The target is endoribonuclease YbeY from Candidatus Mycoplasma haemohominis.

Target sequence: MDNYLERIFLIFLNRFNLINRKLFVEIGIFEADVIRKLNKRYRGKDLETDVLSFPMEPQSGEKLLGAVYFCYSIIENKYEDVLFGFCFLFAHSLLHLIGYEHNEEMFSIQDEIIREVFE

Starting nanobody, numbered sequentially rather than by an antibody scheme: QVQLVESGGGLVQAGGSLRLSCAASGFAFFRSSPRWYRQAPGKEREWVAAIRIVGNPTYYADSVKGRFTISRDNAKNTVYLQMNSLKPEDTAVYYCNVKEPKYEEGEEEYWGQGTQVTVSA

Computed backbone of the complex, before any changes:
Amino acid sequence: MDNYLERIFLIFLNRFNLINRKLFVEIGIFEADVIRKLNKRYRGKDLETDVLSFPMEPQSGEKLLGAVYFCYSIIENKYEDVLFGFCFLFAHSLLHLIGYEHNEEMFSIQDEIIREVFE
Amino acid sequence: QVQLVESGGGLVQAGGSLRLSCAASGFAFFRSSPRWYRQAPGKEREWVAAIRIVGNPTYYADSVKGRFTISRDNAKNTVYLQMNSLKPEDTAVYYCNVKEPKYEEGEEEYWGQGTQVTVSA
């Protein structure tokens, strides 16, 4: 899994001309109860979810792009191919970290990243 | 306007071979999880084979392992089932089934109309 997520991150950085910024993203995998508590605390939703994304405020010289936290059990239940589920959600979350919202442009970029990593 | 169209079925003698095709359109096949099911007369539908997205690993029911091979061609939006060493017990309608991940939540599931395979003794 780590190898695929690293490839997705590199493809993402390259597409947005961010390679030279030496950016990092924090990844966590948690139990559903931890995800529910985080969702309640930061989103006001007392619900489990498959992924939470926390963007870092843009600053000159800042290398941490943000954090992406997964719930393994929910991803396992939602996706026939669990490893694909992580990859798909990671690409989705990276776009959210740089300010994309759900629309056809975001989804098209998400699919382009996914196509490239699995070609 | 999602479509899954199976083809390649027919009548074949025991020991023979057939190759089934399932042509997909109207959804993102390249990132979808195709499977084959079959249903013999008077029986429940049963899973036969699956191919996953990452690395294209393949999985088979015990009754077909070593005789059937699932494969995919994403450029043609097509999944295949190569069936070798066919037995009368393989007689069934074969269905293509595909799960497509959605951008916001979960997966959506699609079924084809089926193609008849008949294996004579």

Every structure and every effect on binding described here comes from computation, and none has been measured.

## Mutant 1: F30W/E104D

The double substitution F30W/E104D is predicted to be advantageous over the starting nanobody. In CDR1, W30 lays a larger ring against the same target residues as the phenylalanine: D111, I114 and R115. In CDR3, the shorter D104 gives up the glutamate's hydrogen bond to target H102 and its packing against F107, and only grazes H102.

Elsewhere, binder Y103 gains a backbone hydrogen bond to target H92, binder R35 settles against target E80, and binder R31 stops packing against target D111 while keeping their salt bridge. This mutant alone cannot tell us which substitution helps. Both carry forward in the current lead.

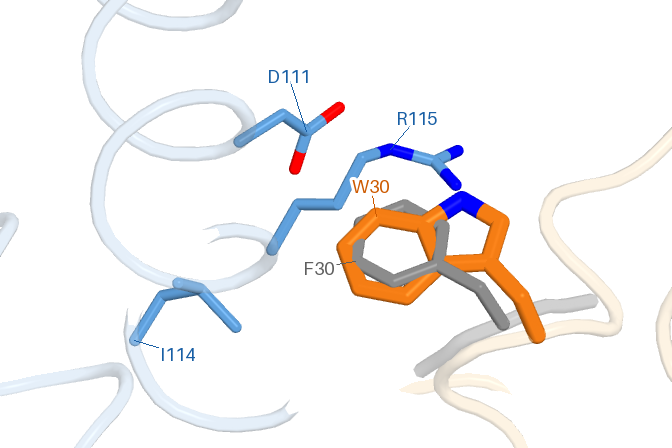
F30W beside target D111, I114 and R115, with the old side chain in gray, the new one in orange and target residues in blue. Here and below, any dashes link polar atoms that lie close in one sampled model; the discussion ignores those that don't recur across predictions.

## Mutant 2: P101V

With P101V in CDR3, predicted binding is improved. Valine meets the same target aromatics as proline, Y79, F84 and F88, and binder Y103 loses its backbone hydrogen bond to target H92, so the contacts do not explain the gain. Perhaps a branched side chain fits the rings better, or the loop benefits from a freer backbone. V101 joins W30 and D104 in the current lead.

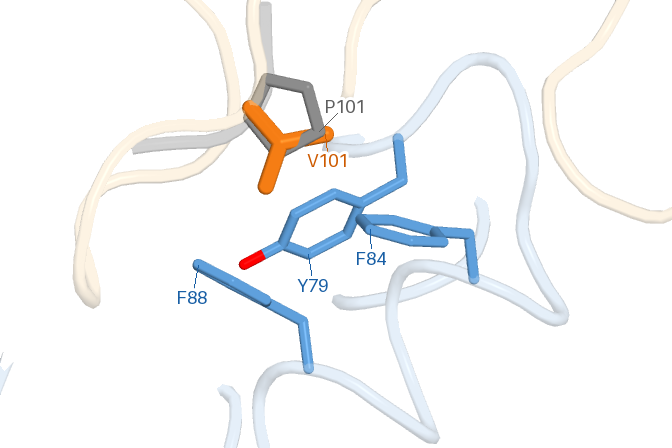
P101V with target Y79, F84 and F88.

## Mutant 3: W30D/K99Y

W30D/K99Y is predicted to be severely damaging, and the complex cannot be modelled reliably. In the current lead, W30 covers target D111, I114 and R115, while K99 in CDR3 forms a salt bridge with target E80. Aspartate would bring a negative charge near D111, and tyrosine cannot supply the charge that pairs with E80. Either could be responsible.

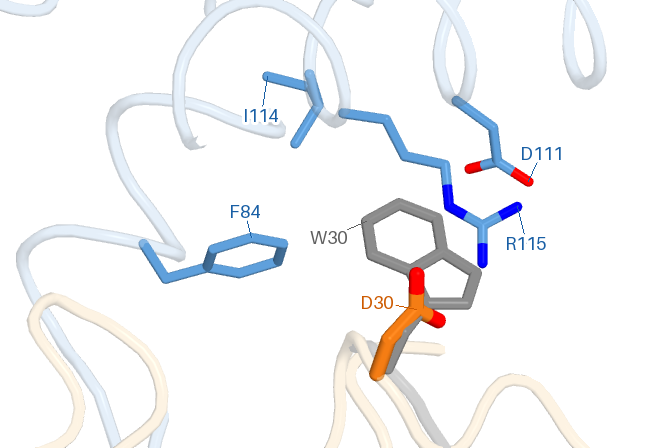
W30D laid onto the current lead's pose, with target F84, D111, I114 and R115.

## Mutant 4: R31K/V101P

Predicted binding is sharply reduced by R31K/V101P. In CDR1, K31 keeps the salt bridge to target D111 and the contact with F84, but loses F88. The restored P101 no longer reaches target Y79. Undoing the valine probably accounts for some of the loss, and lysine may add to it because it lacks arginine's flat guanidinium group, which sits well against aromatic rings.

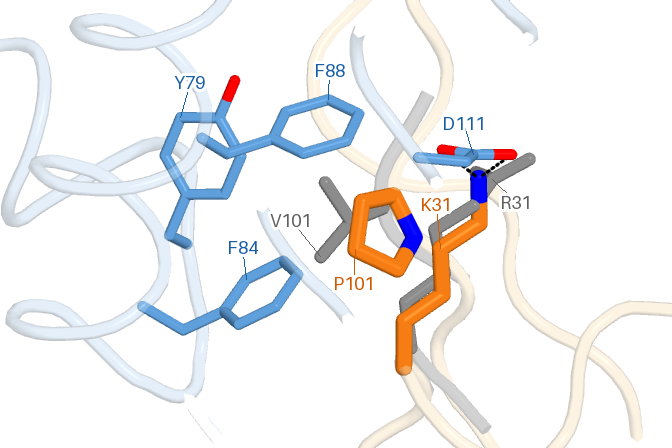
R31K/V101P with target Y79, F84, F88 and D111.

## Mutant 5: Y103M/G106Q

The CDR3 pair Y103M/G106Q is predicted to be very damaging. The current lead's Y103 rests against target F88, F107, Q110 and D111 and hydrogen-bonds to D111, whereas its G106 merely brushes target K78 and Y79. The mutant has no dependable pose, so losing the tyrosine and losing glycine's flexibility both remain possible causes.

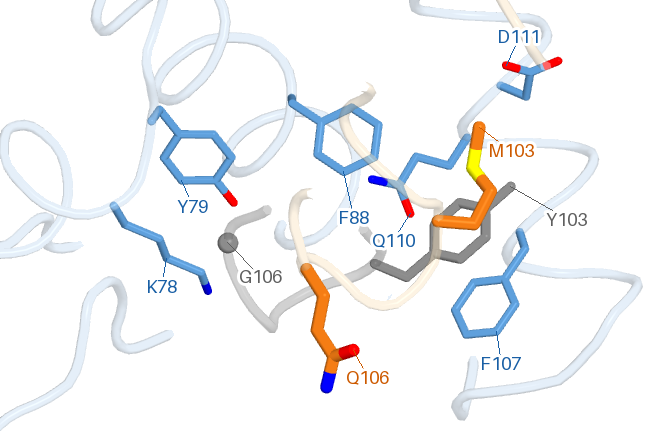
Y103M/G106Q with target K78, Y79, F88, F107, Q110 and D111.

## Mutant 6: W30F

The reversion W30F leaves predicted binding essentially unchanged. Either ring covers target D111, I114 and R115, so tryptophan's extra bulk seems to add little. By inference, E104D is the likelier source of the gain in mutant 1, although its diminished contacts do not show why. The current lead keeps W30.

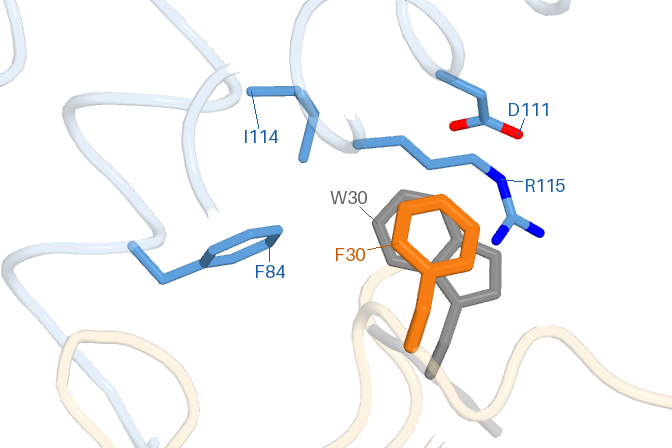
W30F with target F84, D111, I114 and R115.

## Mutant 7: Y103D

Y103D greatly reduces predicted binding. Of the tyrosine's packing partners, aspartate retains only target F107, and the hydrogen bond to target D111 gives way to a close approach of like charges. Lost aromatic surface and repulsion probably both contribute.

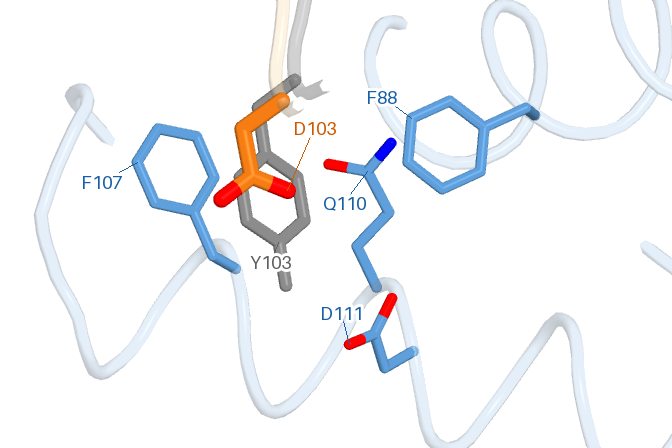
Y103D with target F88, F107, Q110 and D111.

## Mutant 8: W30M/I53E

For W30M/I53E, predicted binding is much reduced, and no trustworthy complex emerges. In the current lead, I53 in CDR2 lies against target D81 and F84, with a backbone hydrogen bond to D81. Glutamate would put a charge between an acid and a hydrophobic ring, which looks unfavorable. However, methionine also removes the ring covering target I114 and its neighbors, so the effects cannot be separated.

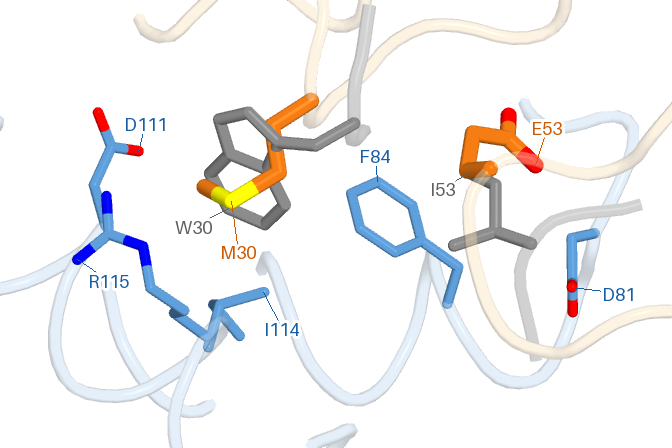
W30M/I53E with target D81, F84, D111, I114 and R115.

## Mutant 9: V54P/Y103L

V54P/Y103L is predicted to be highly damaging and leaves the binder's placement uncertain. In the current lead, V54 in CDR2 nestles among target Y4, D81, L83, F84 and F118, and its backbone hydrogen-bonds to D81. Proline has no amide hydrogen and could break that bond, while leucine at 103 cannot reproduce tyrosine's hydrogen bond to target D111.

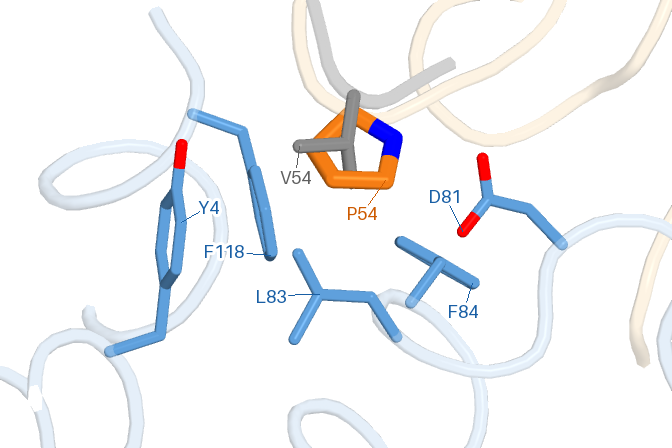
V54P with target Y4, D81, L83, F84 and F118.

## Mutant 10: V54I

Predicted binding is reduced with V54I. Isoleucine keeps the backbone hydrogen bond to target D81 and still touches Y4, L83, F84 and F118, but no longer packs against D81. A penalty for one extra carbon suggests that valine already fills this site.

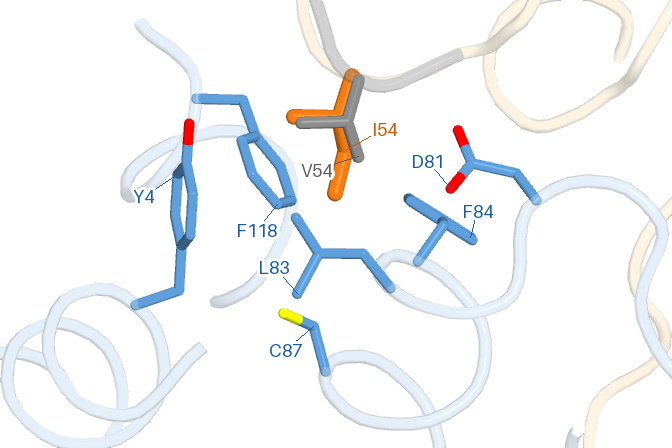
V54I with target Y4, D81, L83, F84, C87 and F118.

## Mutant 11: K99S/D104K

Combined, K99S/D104K is predicted to be severely damaging. There is no reliable structure to inspect, but serine cannot maintain K99's salt bridge to target E80. The current lead's D104 hardly meets target H102, which makes the lost bridge the simpler explanation, though reversing a charge in the loop could matter too.

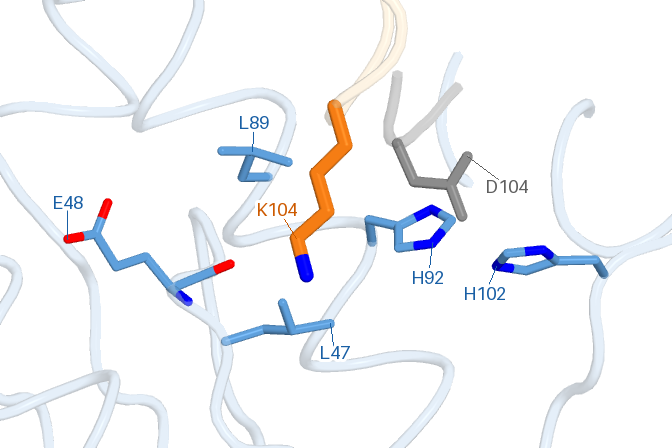
D104K laid onto the current lead's pose, with target L47, E48, L89, H92 and H102.

## Mutant 12: Y103M

On its own, Y103M is predicted to be damaging. Methionine still lies against target F88, F107 and D111, but loses Q110 and the hydrogen bond to D111. Binder D104 picks up target F107, while binder R31 loses target F88. Hydrophobic bulk apparently replaces only part of what tyrosine offers. The loss is milder than in mutant 5, suggesting that G106Q adds a cost there.

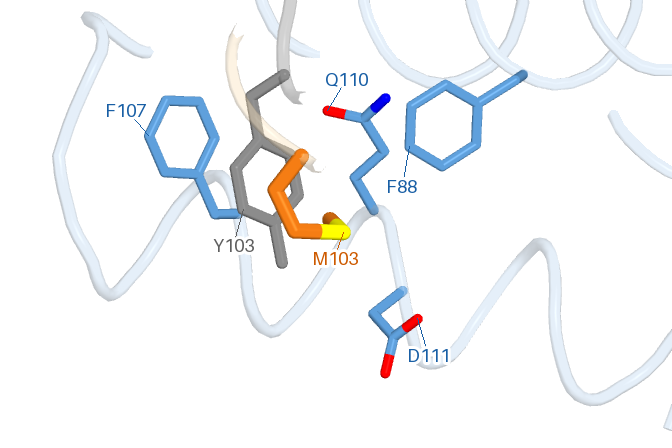
Y103M with target F88, F107, Q110 and D111.

## Mutant 13: K102T/G106N

K102T/G106N in CDR3 reduces predicted binding. Before and after, binder position 102 only skims target F88, and position 106 skims target K78 and Y79. What disappears is the salt bridge from binder K99 to target E80, so these peripheral substitutions may act by shifting the loop.

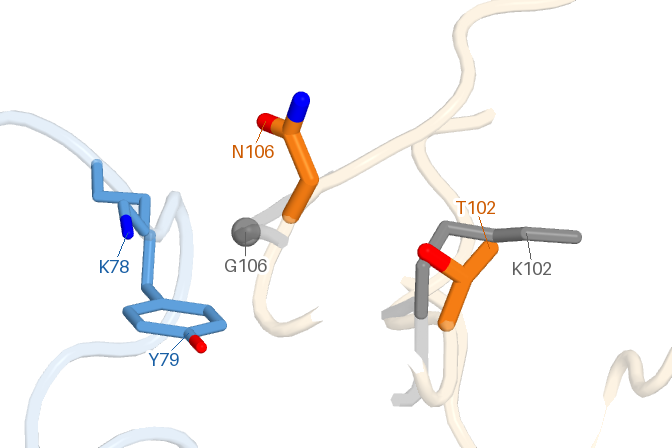
K102T/G106N with target K78 and Y79.

## Mutant 14: W30D/Y103S

With W30D/Y103S, predicted binding is drastically reduced and no convincing pose is found. Both of the replaced rings contact target D111 in the current lead, with W30 extending to target I114 and Y103 to target F88 and F107. Small polar side chains would presumably leave that hydrophobic surface uncovered.

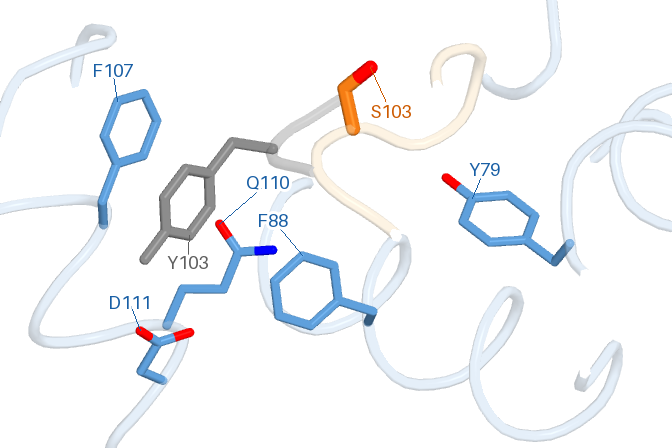
Y103S laid onto the current lead's pose, with target Y79, F88, F107, Q110 and D111.

## Mutant 15: V101W/E107I

V101W/E107I is predicted to be very damaging, and its bound arrangement is unresolved. Tryptophan may be too large for valine's place against target Y79, F84 and F88. In CDR3, binder E107 normally touches target Y79 and E80 and hydrogen-bonds to the E80 backbone, a polar setting that isoleucine may suit poorly.

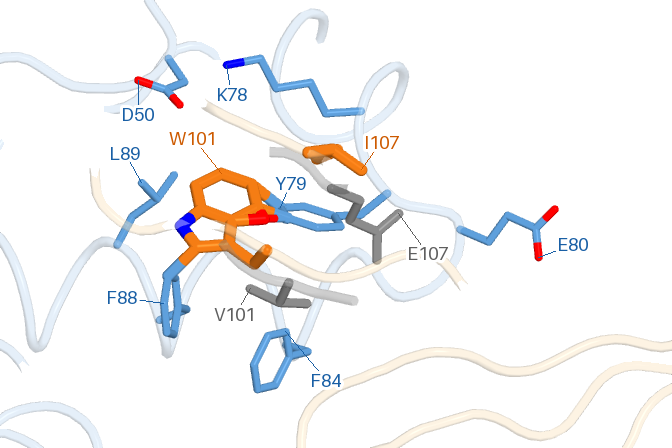
V101W/E107I with target D50, K78, Y79, E80, F84, F88 and L89.

## Mutant 16: R52L/G106P

R52L/G106P is predicted to be tolerated. In CDR2, L52 keeps the arginine's contact with target D81 and adds E80. P106 just brushes target K78, and binder E107 stops packing against target E80. Both positions may be permissive, or a gain may cancel a loss. The current lead stays as it is.

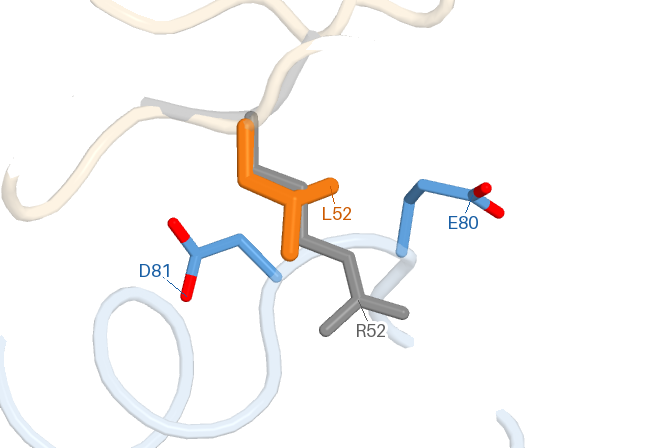
R52L with target E80 and D81.

## Mutant 17: V101Y/D104Y

Predicted binding is strongly reduced for V101Y/D104Y. Y101 trades target F88 for D81, hydrogen-bonding to its backbone, and Y104 now lies against target H92, H102 and F107. Meanwhile, binder S33 loses its packing with target E80, as do binder I53 and V54 with target D81. The larger rings seem to make their new contacts at the expense of the fit in CDR1 and CDR2.

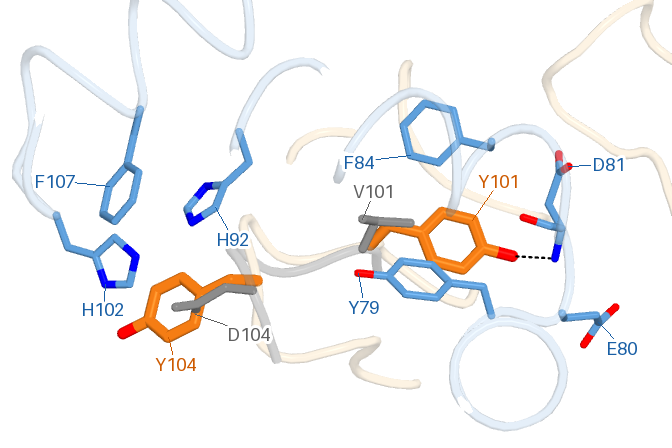
V101Y/D104Y with target Y79, E80, D81, F84, H92, H102 and F107.

## Mutant 18: Y103W

Y103W is predicted to be damaging. Tryptophan keeps target F88, F107 and D111, still hydrogen-bonds to D111 and adds a bond to the F107 backbone, losing only Q110. These contacts do not readily explain the result, though the site may simply fit tyrosine's shape better.

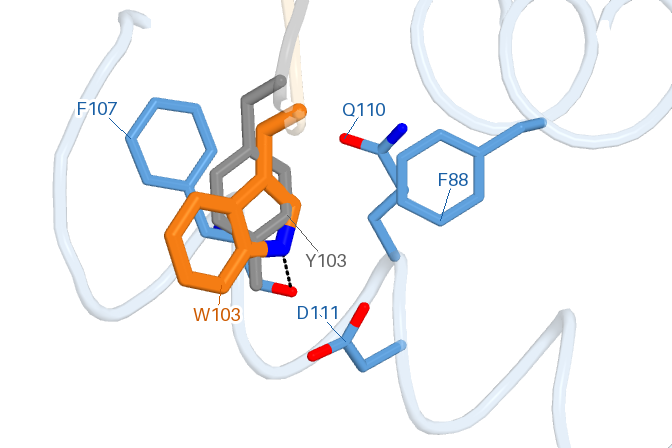
Y103W with target F88, F107, Q110 and D111.

## What the predictions favor

The best design overall is mutant 2, which carries F30W/P101V/E104D. Its predicted binding is greatly improved over the start, and its interface is modelled with confidence.

Final sequence: QVQLVESGGGLVQAGGSLRLSCAASGFAFWRSSPRWYRQAPGKEREWVAAIRIVGNPTYYADSVKGRFTISRDNAKNTVYLQMNSLKPEDTAVYYCNVKEVKYDEGEEEYWGQGTQVTVSA

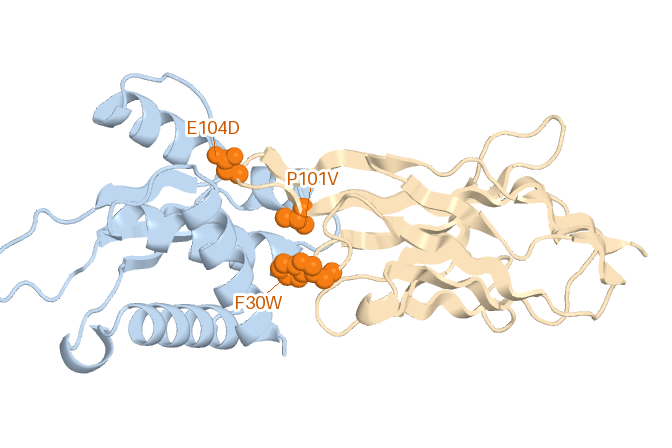
The whole final complex, with the target in pale blue, the binder in pale orange and the side chains that differ from the start as orange spheres.

The predictions favor a binder that fits closely against the target's aromatic surface around F84, F88 and F107 while pairing with the neighboring acids E80, D81 and D111. Single substitutions give the clearest guidance. At binder position 103, tyrosine is preferred to methionine, tryptophan and especially aspartate. Valine is preferred to isoleucine at 54 and to proline at 101, and position 30 accepts either phenylalanine or tryptophan.

Less directly, the paired substitutions support keeping binder R31 opposite target D111, binder K99 and E107 beside target E80, a hydrophobic residue at 53 and a short aspartate at 104. Binder S33 and R35 also meet target E80, but are untested. The changes to avoid, on these predictions, are acidic side chains at 30, 53 or 103, loss of the positive charge at 99, and large rings at 101, even when they bring new contacts.